# Changing a minibinder against an SMP-30/gluconolactonase/LRE-like protein

The starting design is a 73-residue minibinder that lays its first strand alongside a strand of its target, an SMP-30/Gluconolactonase/LRE-like region domain-containing protein from Mycolicibacterium.

Target: MRWWARSASSTPRGPSASGLAVPNGLGFLPDRSTLIVSETNGSRLLAFSTEPDGSLGSPAVFADLGAGRHPDGLCIDAEGGVWVGCYDSGEFLRVIAGGTVTHRITVDHGWAVAPALGGADGRTLYLIVDDTTHEGLMRGESAGRVLQARVDVPAAPP

Starting design: MKELEVRVIFLIKLPGAWMLEGAEVAPDKDDDEILVLKARSIVDGRIYRGVIKLKDVDDPDSPPEFEFKDEDD

Here is the predicted structure of the unmutated complex.
Amino acid sequence: MRWWARSASSTPRGPSASGLAVPNGLGFLPDRSTLIVSETNGSRLLAFSTEPDGSLGSPAVFADLGAGRHPDGLCIDAEGGVWVGCYDSGEFLRVIAGGTVTHRITVDHGWAVAPALGGADGRTLYLIVDDTTHEGLMRGESAGRVLQARVDVPAAPP
Amino acid sequence: MKELEVRVIFLIKLPGAWMLEGAEVAPDKDDDEILVLKARSIVDGRIYRGVIKLKDVDDPDSPPEFEFKDEDD
């Protein structure tokens, strides 16, 4: 059992009116009525229908990522593609409805924590990697990287 | 599948025993693009935020400042 396991991410937060406080592993599809949620320990991305009052319907499976992939942070692009960090396999994936992986970025070390889309044209993909080791934590030392890639499909409109 | 060029644009040094939990791109008060990072202390479980200004990641003369703020303050 990993001693810093991401079990806290199993408490999803609904949409928030408080601005920047979108929790990790959540995002709306471009239709603004479907919420995608990382089911980290289930190795799936779930889709919830939302009501105008913010309540959630029963989930459907957006994508089954398969054993060995534990989805964490995610962001949504303008075509409904989901970029997701699978932290312990060292993968950032772009996944479309039904589970097809269209893009895969791997890191040879560290944890693939979260992607984020930005840039003036919405086509800059930032990738957050945690490089902290057990030995480093015992010495009070933590580390990470931000990686960047250019992508063809921009961030979903706000 | 198209190949993506990936590059490291920032090295994060976190004092203490923290782990990164997430990130979001947002505007700051001046409408400049920032990357907001969330970190969790392994010692006490507190959540902290760090901010990286992204205004020109190709400008080597403008290294971003990174500072933790206690999210619960």

Binder residues 7 to 14 pair through backbone hydrogen bonds with target residues 142 to 148. The binder's second and third strands cover target Y126 and I128, and its N-terminal loop rests on target W83, H103 and I105.

All structures and effects here are computed predictions, and none has been confirmed by experiment. Each variant is built on and compared with the reference, the best design up to that point.

## K13R

What happens when arginine replaces lysine in the first strand? The predicted effect is neutral, and the reference stays. Binder K13 only grazes target S142, whereas arginine rests against target A143. Binder I12 meanwhile loses contact with target V146, which may offset the gain.

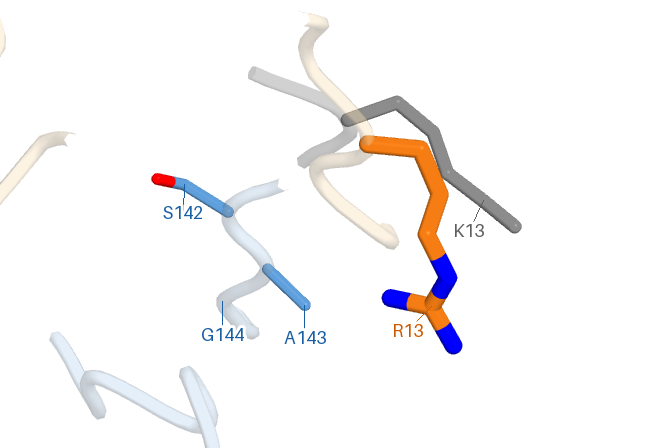
K13R near target S142, A143 and G144, with the old side chain gray, the new one orange and target residues blue. Dashes in these pictures mark polar contacts in a single prediction; only those that persist from model to model count as bonds in the text.

## A17V

How does a larger side chain fare in the loop after that strand? Predicted binding is essentially unchanged, so A17V is not kept. Valine packs against target L137 and G140, which alanine hardly reaches, but binder I42 loses L137. One contact seems to replace another.

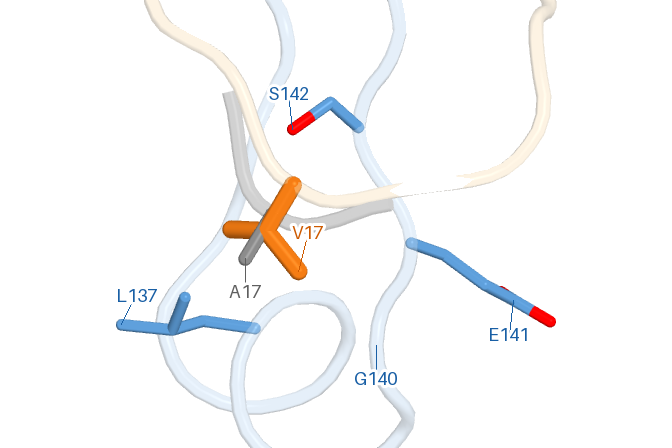
A17V beside target L137, G140 and S142.

## E21W

What does tryptophan do in the second strand? E21W is predicted to weaken binding and is dropped. The ring meets target Y87, but the backbone hydrogen bond to target N24 disappears. Binder L20, A23 and V25 also lose contacts with target D130, I128 and L117, respectively. The bulk probably unsettles this strand, outweighing new contacts near the binder's N-terminus.

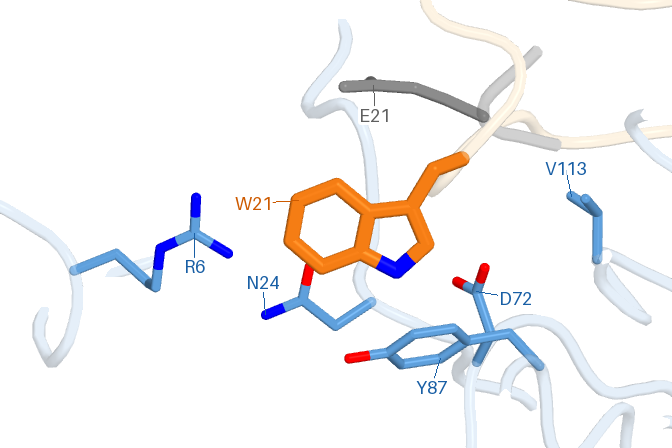
E21W with target N24, D72 and Y87.

## E24M

Does trading glutamate for methionine matter here? The predicted effect is neutral, and E24 stays. Glutamate only skims target L20, V22 and A116. Methionine packs against target V22 and P23, a suitably nonpolar pair, yet brings no evident benefit.

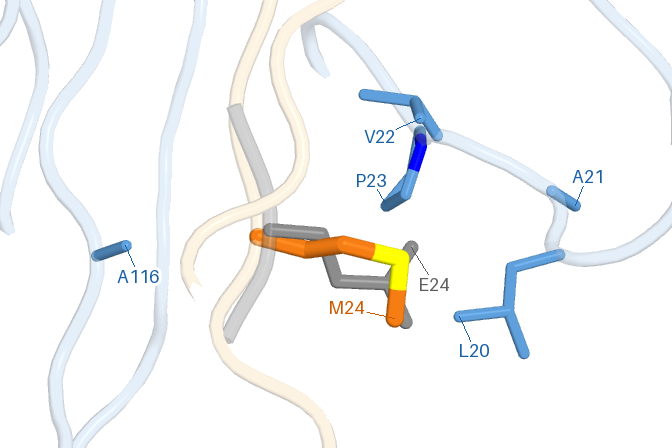
E24M near target L20, V22, P23 and A116.

## V6A

What follows from shrinking the residue just before the first strand? V6A is predicted to strengthen binding and becomes the reference. Alanine keeps valine's contact with target L147 but gives up I105, and binder R7 loses a hydrogen bond and packing with target Q148. In exchange, binder E3 packs against target R104, and binder L4 forms a backbone hydrogen bond with it. The smaller residue may let the N-terminal loop settle along the target.

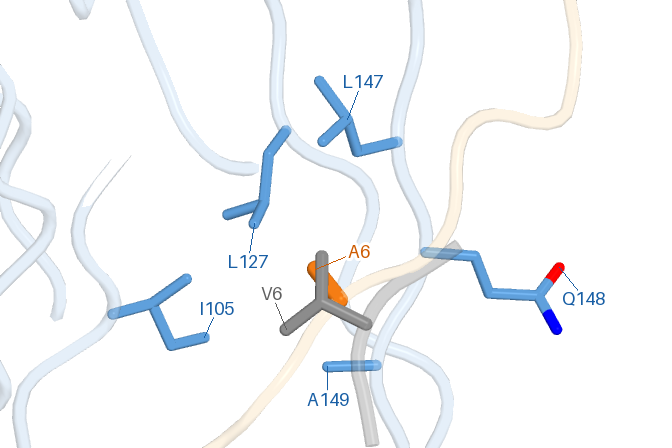
V6A beside target I105, L147 and Q148.

## E3I + A23V

How do two branched, nonpolar replacements fare together? Predicted binding holds level, and neither is kept. Binder position 3 loses its salt bridge to target R104, while valine at 23 adds target A114 and P115 to alanine's contact with I128. The effects may cancel, or both may be small.

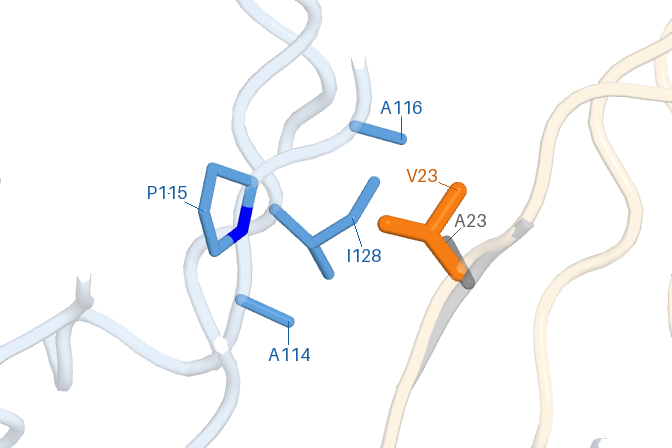
A23V with target A114, P115 and I128.

## K13R

Does arginine behave differently with V6A in place? The predicted effect is again neutral, so lysine remains. Arginine now only brushes target S142 and A143, suggesting that this side chain contributes little to the interface.

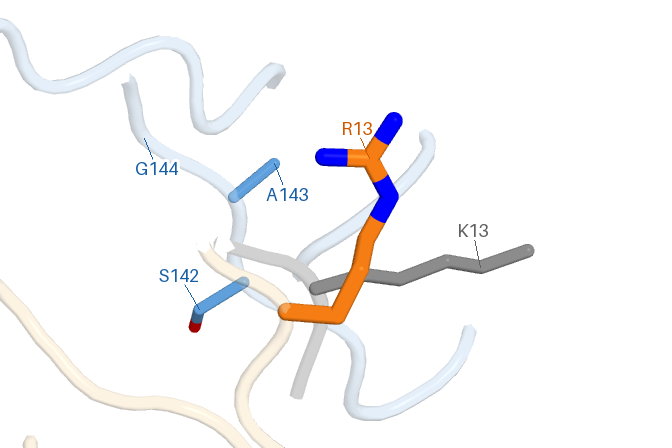
K13R near target S142, A143 and G144.

## W18L

What if leucine replaces the tryptophan in the second strand? Predicted binding is about the same, and the reference stands. Packing against target S142 is lost, but the backbone hydrogen bond to it survives, so the ring appears dispensable.

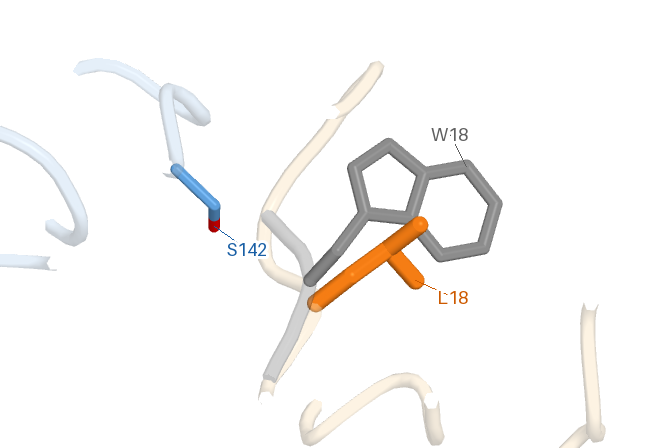
W18L beside target S142.

## M19L + A23V

What comes of pairing these second-strand changes? The predicted effect is neutral, and both are set aside. Binder M19 lies against target W3, whereas leucine just skims target A5 and D130. Valine at 23 again reaches target A114 and P115 as well as I128, without improving either variant that carries it.

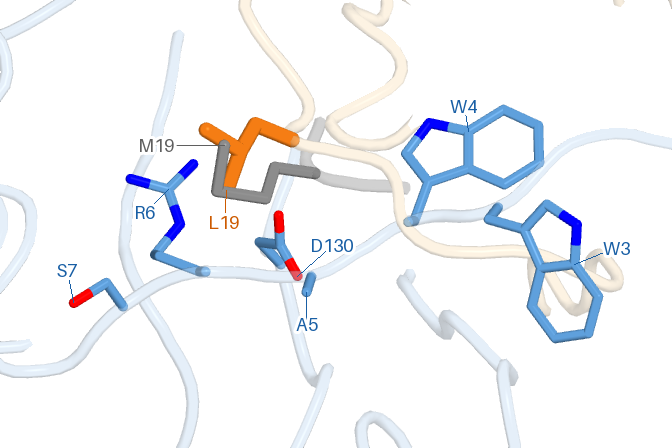
M19L near target W3, A5 and D130.

## R7L

How does leucine fare at the start of the paired strand? R7L is predicted to weaken binding greatly and is discarded. Binder R7 makes a backbone hydrogen bond with target Q148, but the variant has no reliable pose. Leucine could in principle make the same bond, so the contacts do not explain the loss.

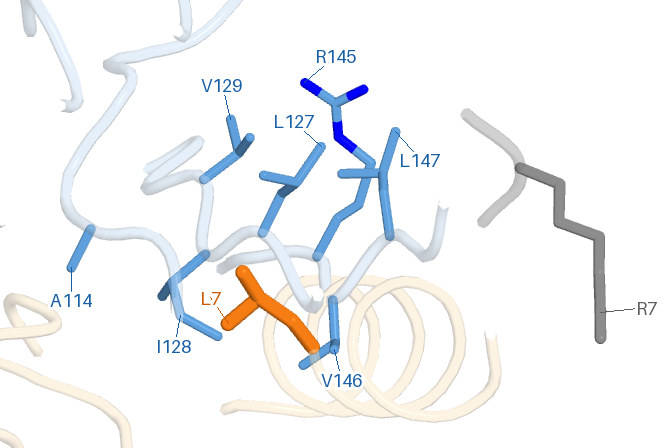
R7L overlaid on the reference pose, near target R145, V146 and L147.

## I12W + I47V

What happens with a large ring in the first strand and a smaller residue in the fourth? The predicted effect is positive, and this variant becomes the reference. Tryptophan keeps isoleucine's packing and backbone hydrogen bond with target G144 and spreads onto A143 and R145. Glycine has no side chain, which plausibly leaves room for a flat ring. Binder position 47 makes no lasting target contact either way, so I12W is the likelier cause, though it is not tested alone.

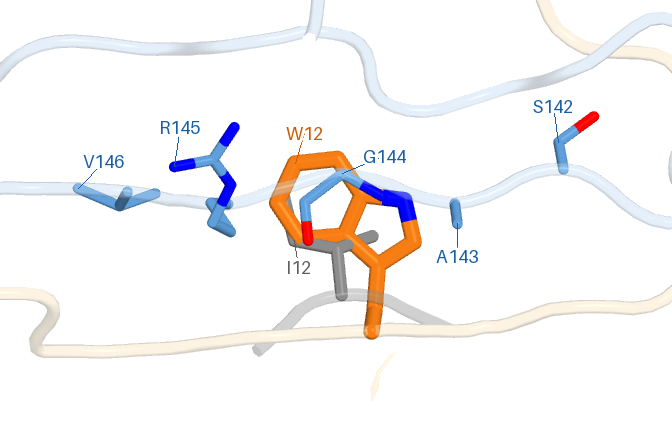
I12W with target A143, G144 and R145.

## A6P + L54F

How do proline and phenylalanine fare in these loops? The pair is predicted to weaken binding and is not kept. Proline adds target I105 and L127 to alanine's contact with L147, phenylalanine sits on target Y126 as leucine does, and the pose shifts. Proline's rigidity or phenylalanine's bulk could be responsible, and the extra contacts do not compensate.

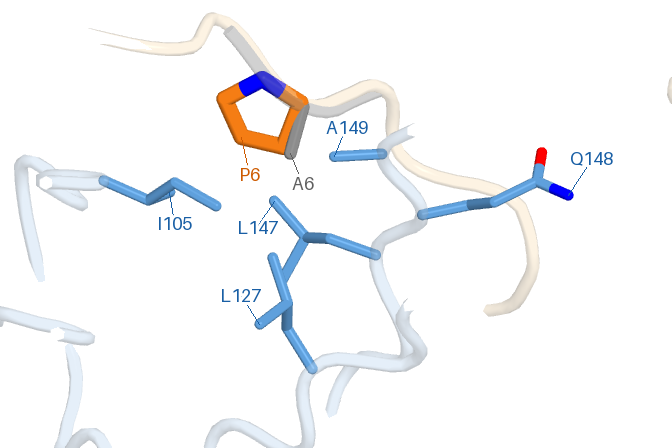
A6P beside target I105, L127 and L147.

## E33V + L37M

What do these third-strand changes do? Their predicted effect is strongly negative, so the reference stays. Binder E33 hydrogen-bonds to target Y126 and the backbone of G119, while valine cannot and makes no persistent contact. Methionine at 37 keeps target I128 and adds V146. The lost hydrogen bonds are a plausible cause, but methionine may share the blame.

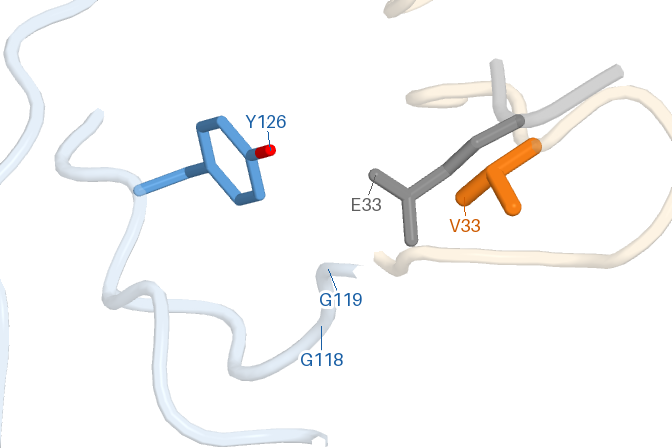
E33V with target G118, G119 and Y126.

## M19L

How does this leucine fare as a single change? Predicted binding does not move appreciably, and methionine stays. In this reference, binder M19 touches target W4, while leucine meets target A5 and L137 instead. Binder W18 loses its backbone hydrogen bond to target S142, and binder I42 gains contact with target L137, so the exchanges may balance.

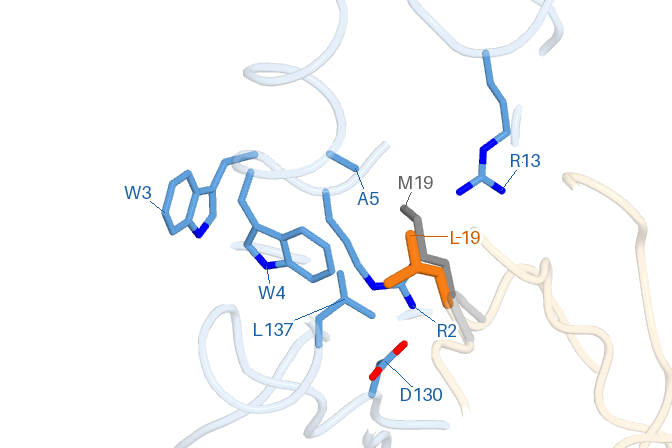
M19L near target W4, A5 and L137.

## G22N + L37F

What if both positions grow? The variant is predicted to weaken binding sharply and is dropped. Binder G22 lies lightly against target V113, A114 and I128, whereas asparagine grazes target A5, N24, G25 and G73. Phenylalanine at 37 keeps leucine's contact with target I128. Either change could crowd this patch, and their effects cannot be separated.

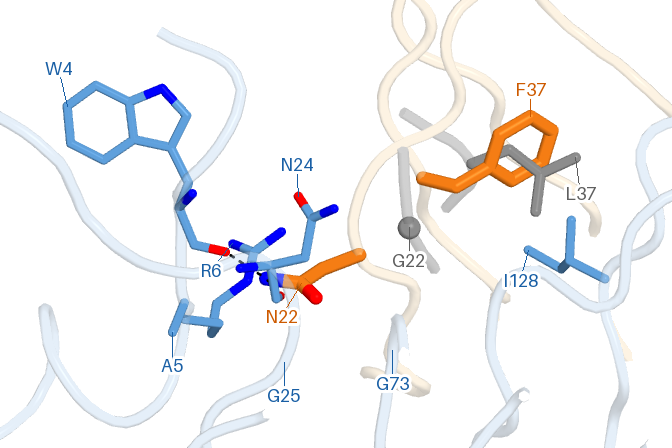
G22N + L37F with target A5, N24, G25, G73 and I128.

## L4T + R7M

How do changes in the N-terminal loop and first strand combine? The predicted effect is neutral, and neither is carried forward. Threonine loses leucine's packing with target W83 and H103 but retains I105 and the backbone bond to R104. Methionine preserves the backbone bond to target Q148. Arginine therefore seems not to be essential at binder position 7, despite the R7L result.

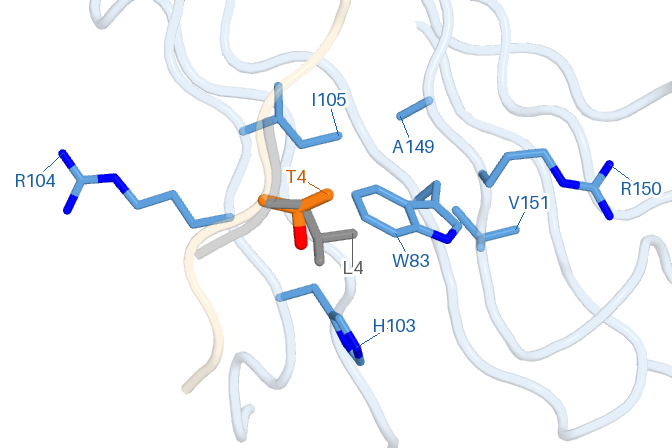
L4T beside target W83, H103, R104 and I105.

## L14M

Does the side chain matter at the far end of the first strand? Predicted binding is much the same, and L14 remains. Both residues hydrogen-bond backbone to backbone with target S142, an interaction that needs no particular side chain.

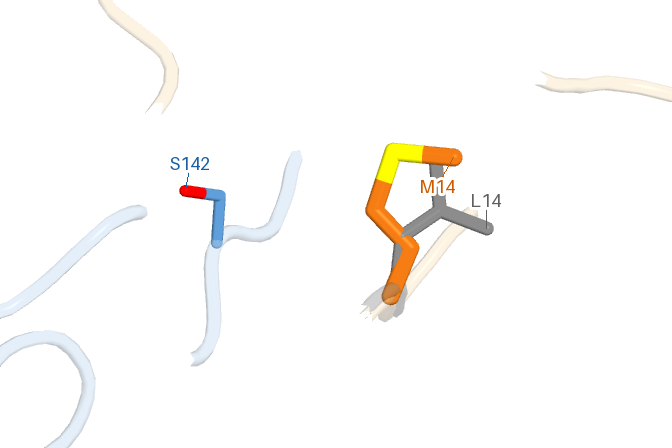
L14M beside target S142.

## R7M + L37N

What happens when methionine at 7 comes with a polar residue at 37? The predicted effect is strongly negative, and the reference holds. No dependable pose emerges, so the fate of the contacts with target Q148 and I128 is unknown. Since R7M is tolerated alongside L4T, suspicion falls on asparagine, a poor partner for the nonpolar target I128, though L37N is not tested alone.

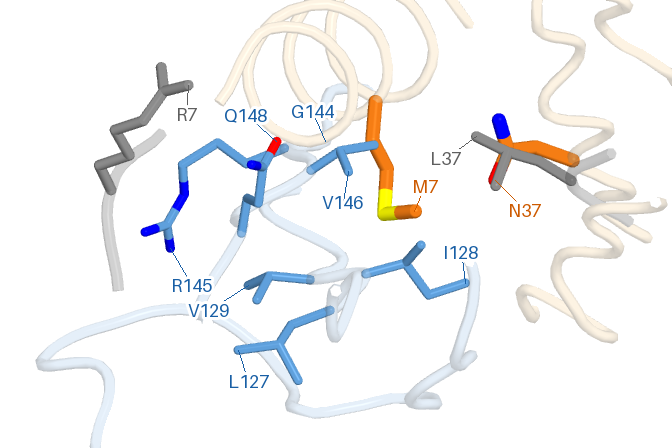
R7M + L37N overlaid on the reference pose, near target I128, V146 and Q148.

## L20V + E33L

How do these replacements in the second and third strands fare? Together they are predicted to weaken binding, and they are not kept. Valine retains target I128 and the backbone hydrogen bond to D130 but loses leucine's packing with V113 and D130. Leucine at 33 touches target G119 without glutamate's hydrogen bonds to G119 and Y126. Either loss could matter, and a new salt bridge between binder K13 and target E141 does not make up the difference.

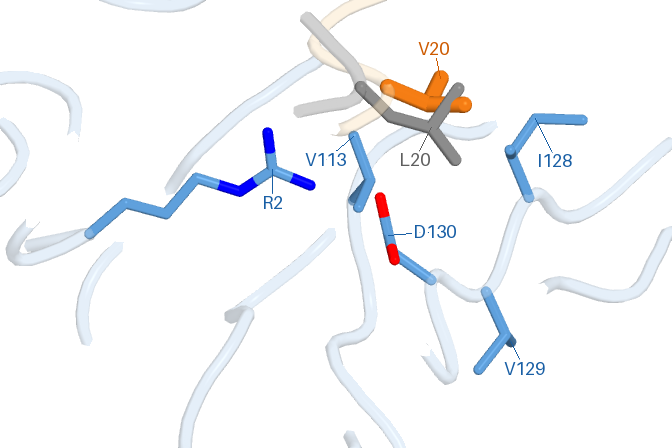
L20V with target V113, I128 and D130.

## The resulting design

The best design carries V6A + I12W + I47V. It is predicted to bind more strongly than the starting design, and its interface is modelled with confidence.

Final design: MKELEARVIFLWKLPGAWMLEGAEVAPDKDDDEILVLKARSIVDGRVYRGVIKLKDVDDPDSPPEFEFKDEDD

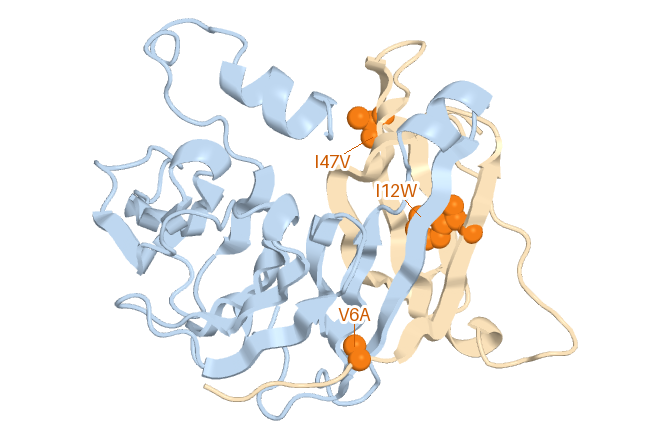
The final complex, with the target pale blue, the binder pale orange and the side chains that differ from the start as orange spheres.

## What this target wants from a binder

The predictions favor a binder strand paired with target residues 142 to 148, with nonpolar side chains at binder positions 8 to 11 against target Y126 and R145 to Q148. They favor a small alanine at binder position 6 beside target L147, with the preceding loop along target R104. A broad ring at position 12, over target A143 to R145, probably helps too.

On the neighboring strands, the predictions favor keeping binder E33 for hydrogen bonds to target G119 and Y126, and binder L20, G22 and L37 around target I128. Every variant that alters one of these fares worse, although each contains a second change.

They disfavor leucine at binder position 7, tryptophan at 21, and proline at 6 combined with phenylalanine at 54. The replacements tried at binder positions 13, 14, 17, 18, 19, 23 and 24 make little predicted difference, even when they add contacts.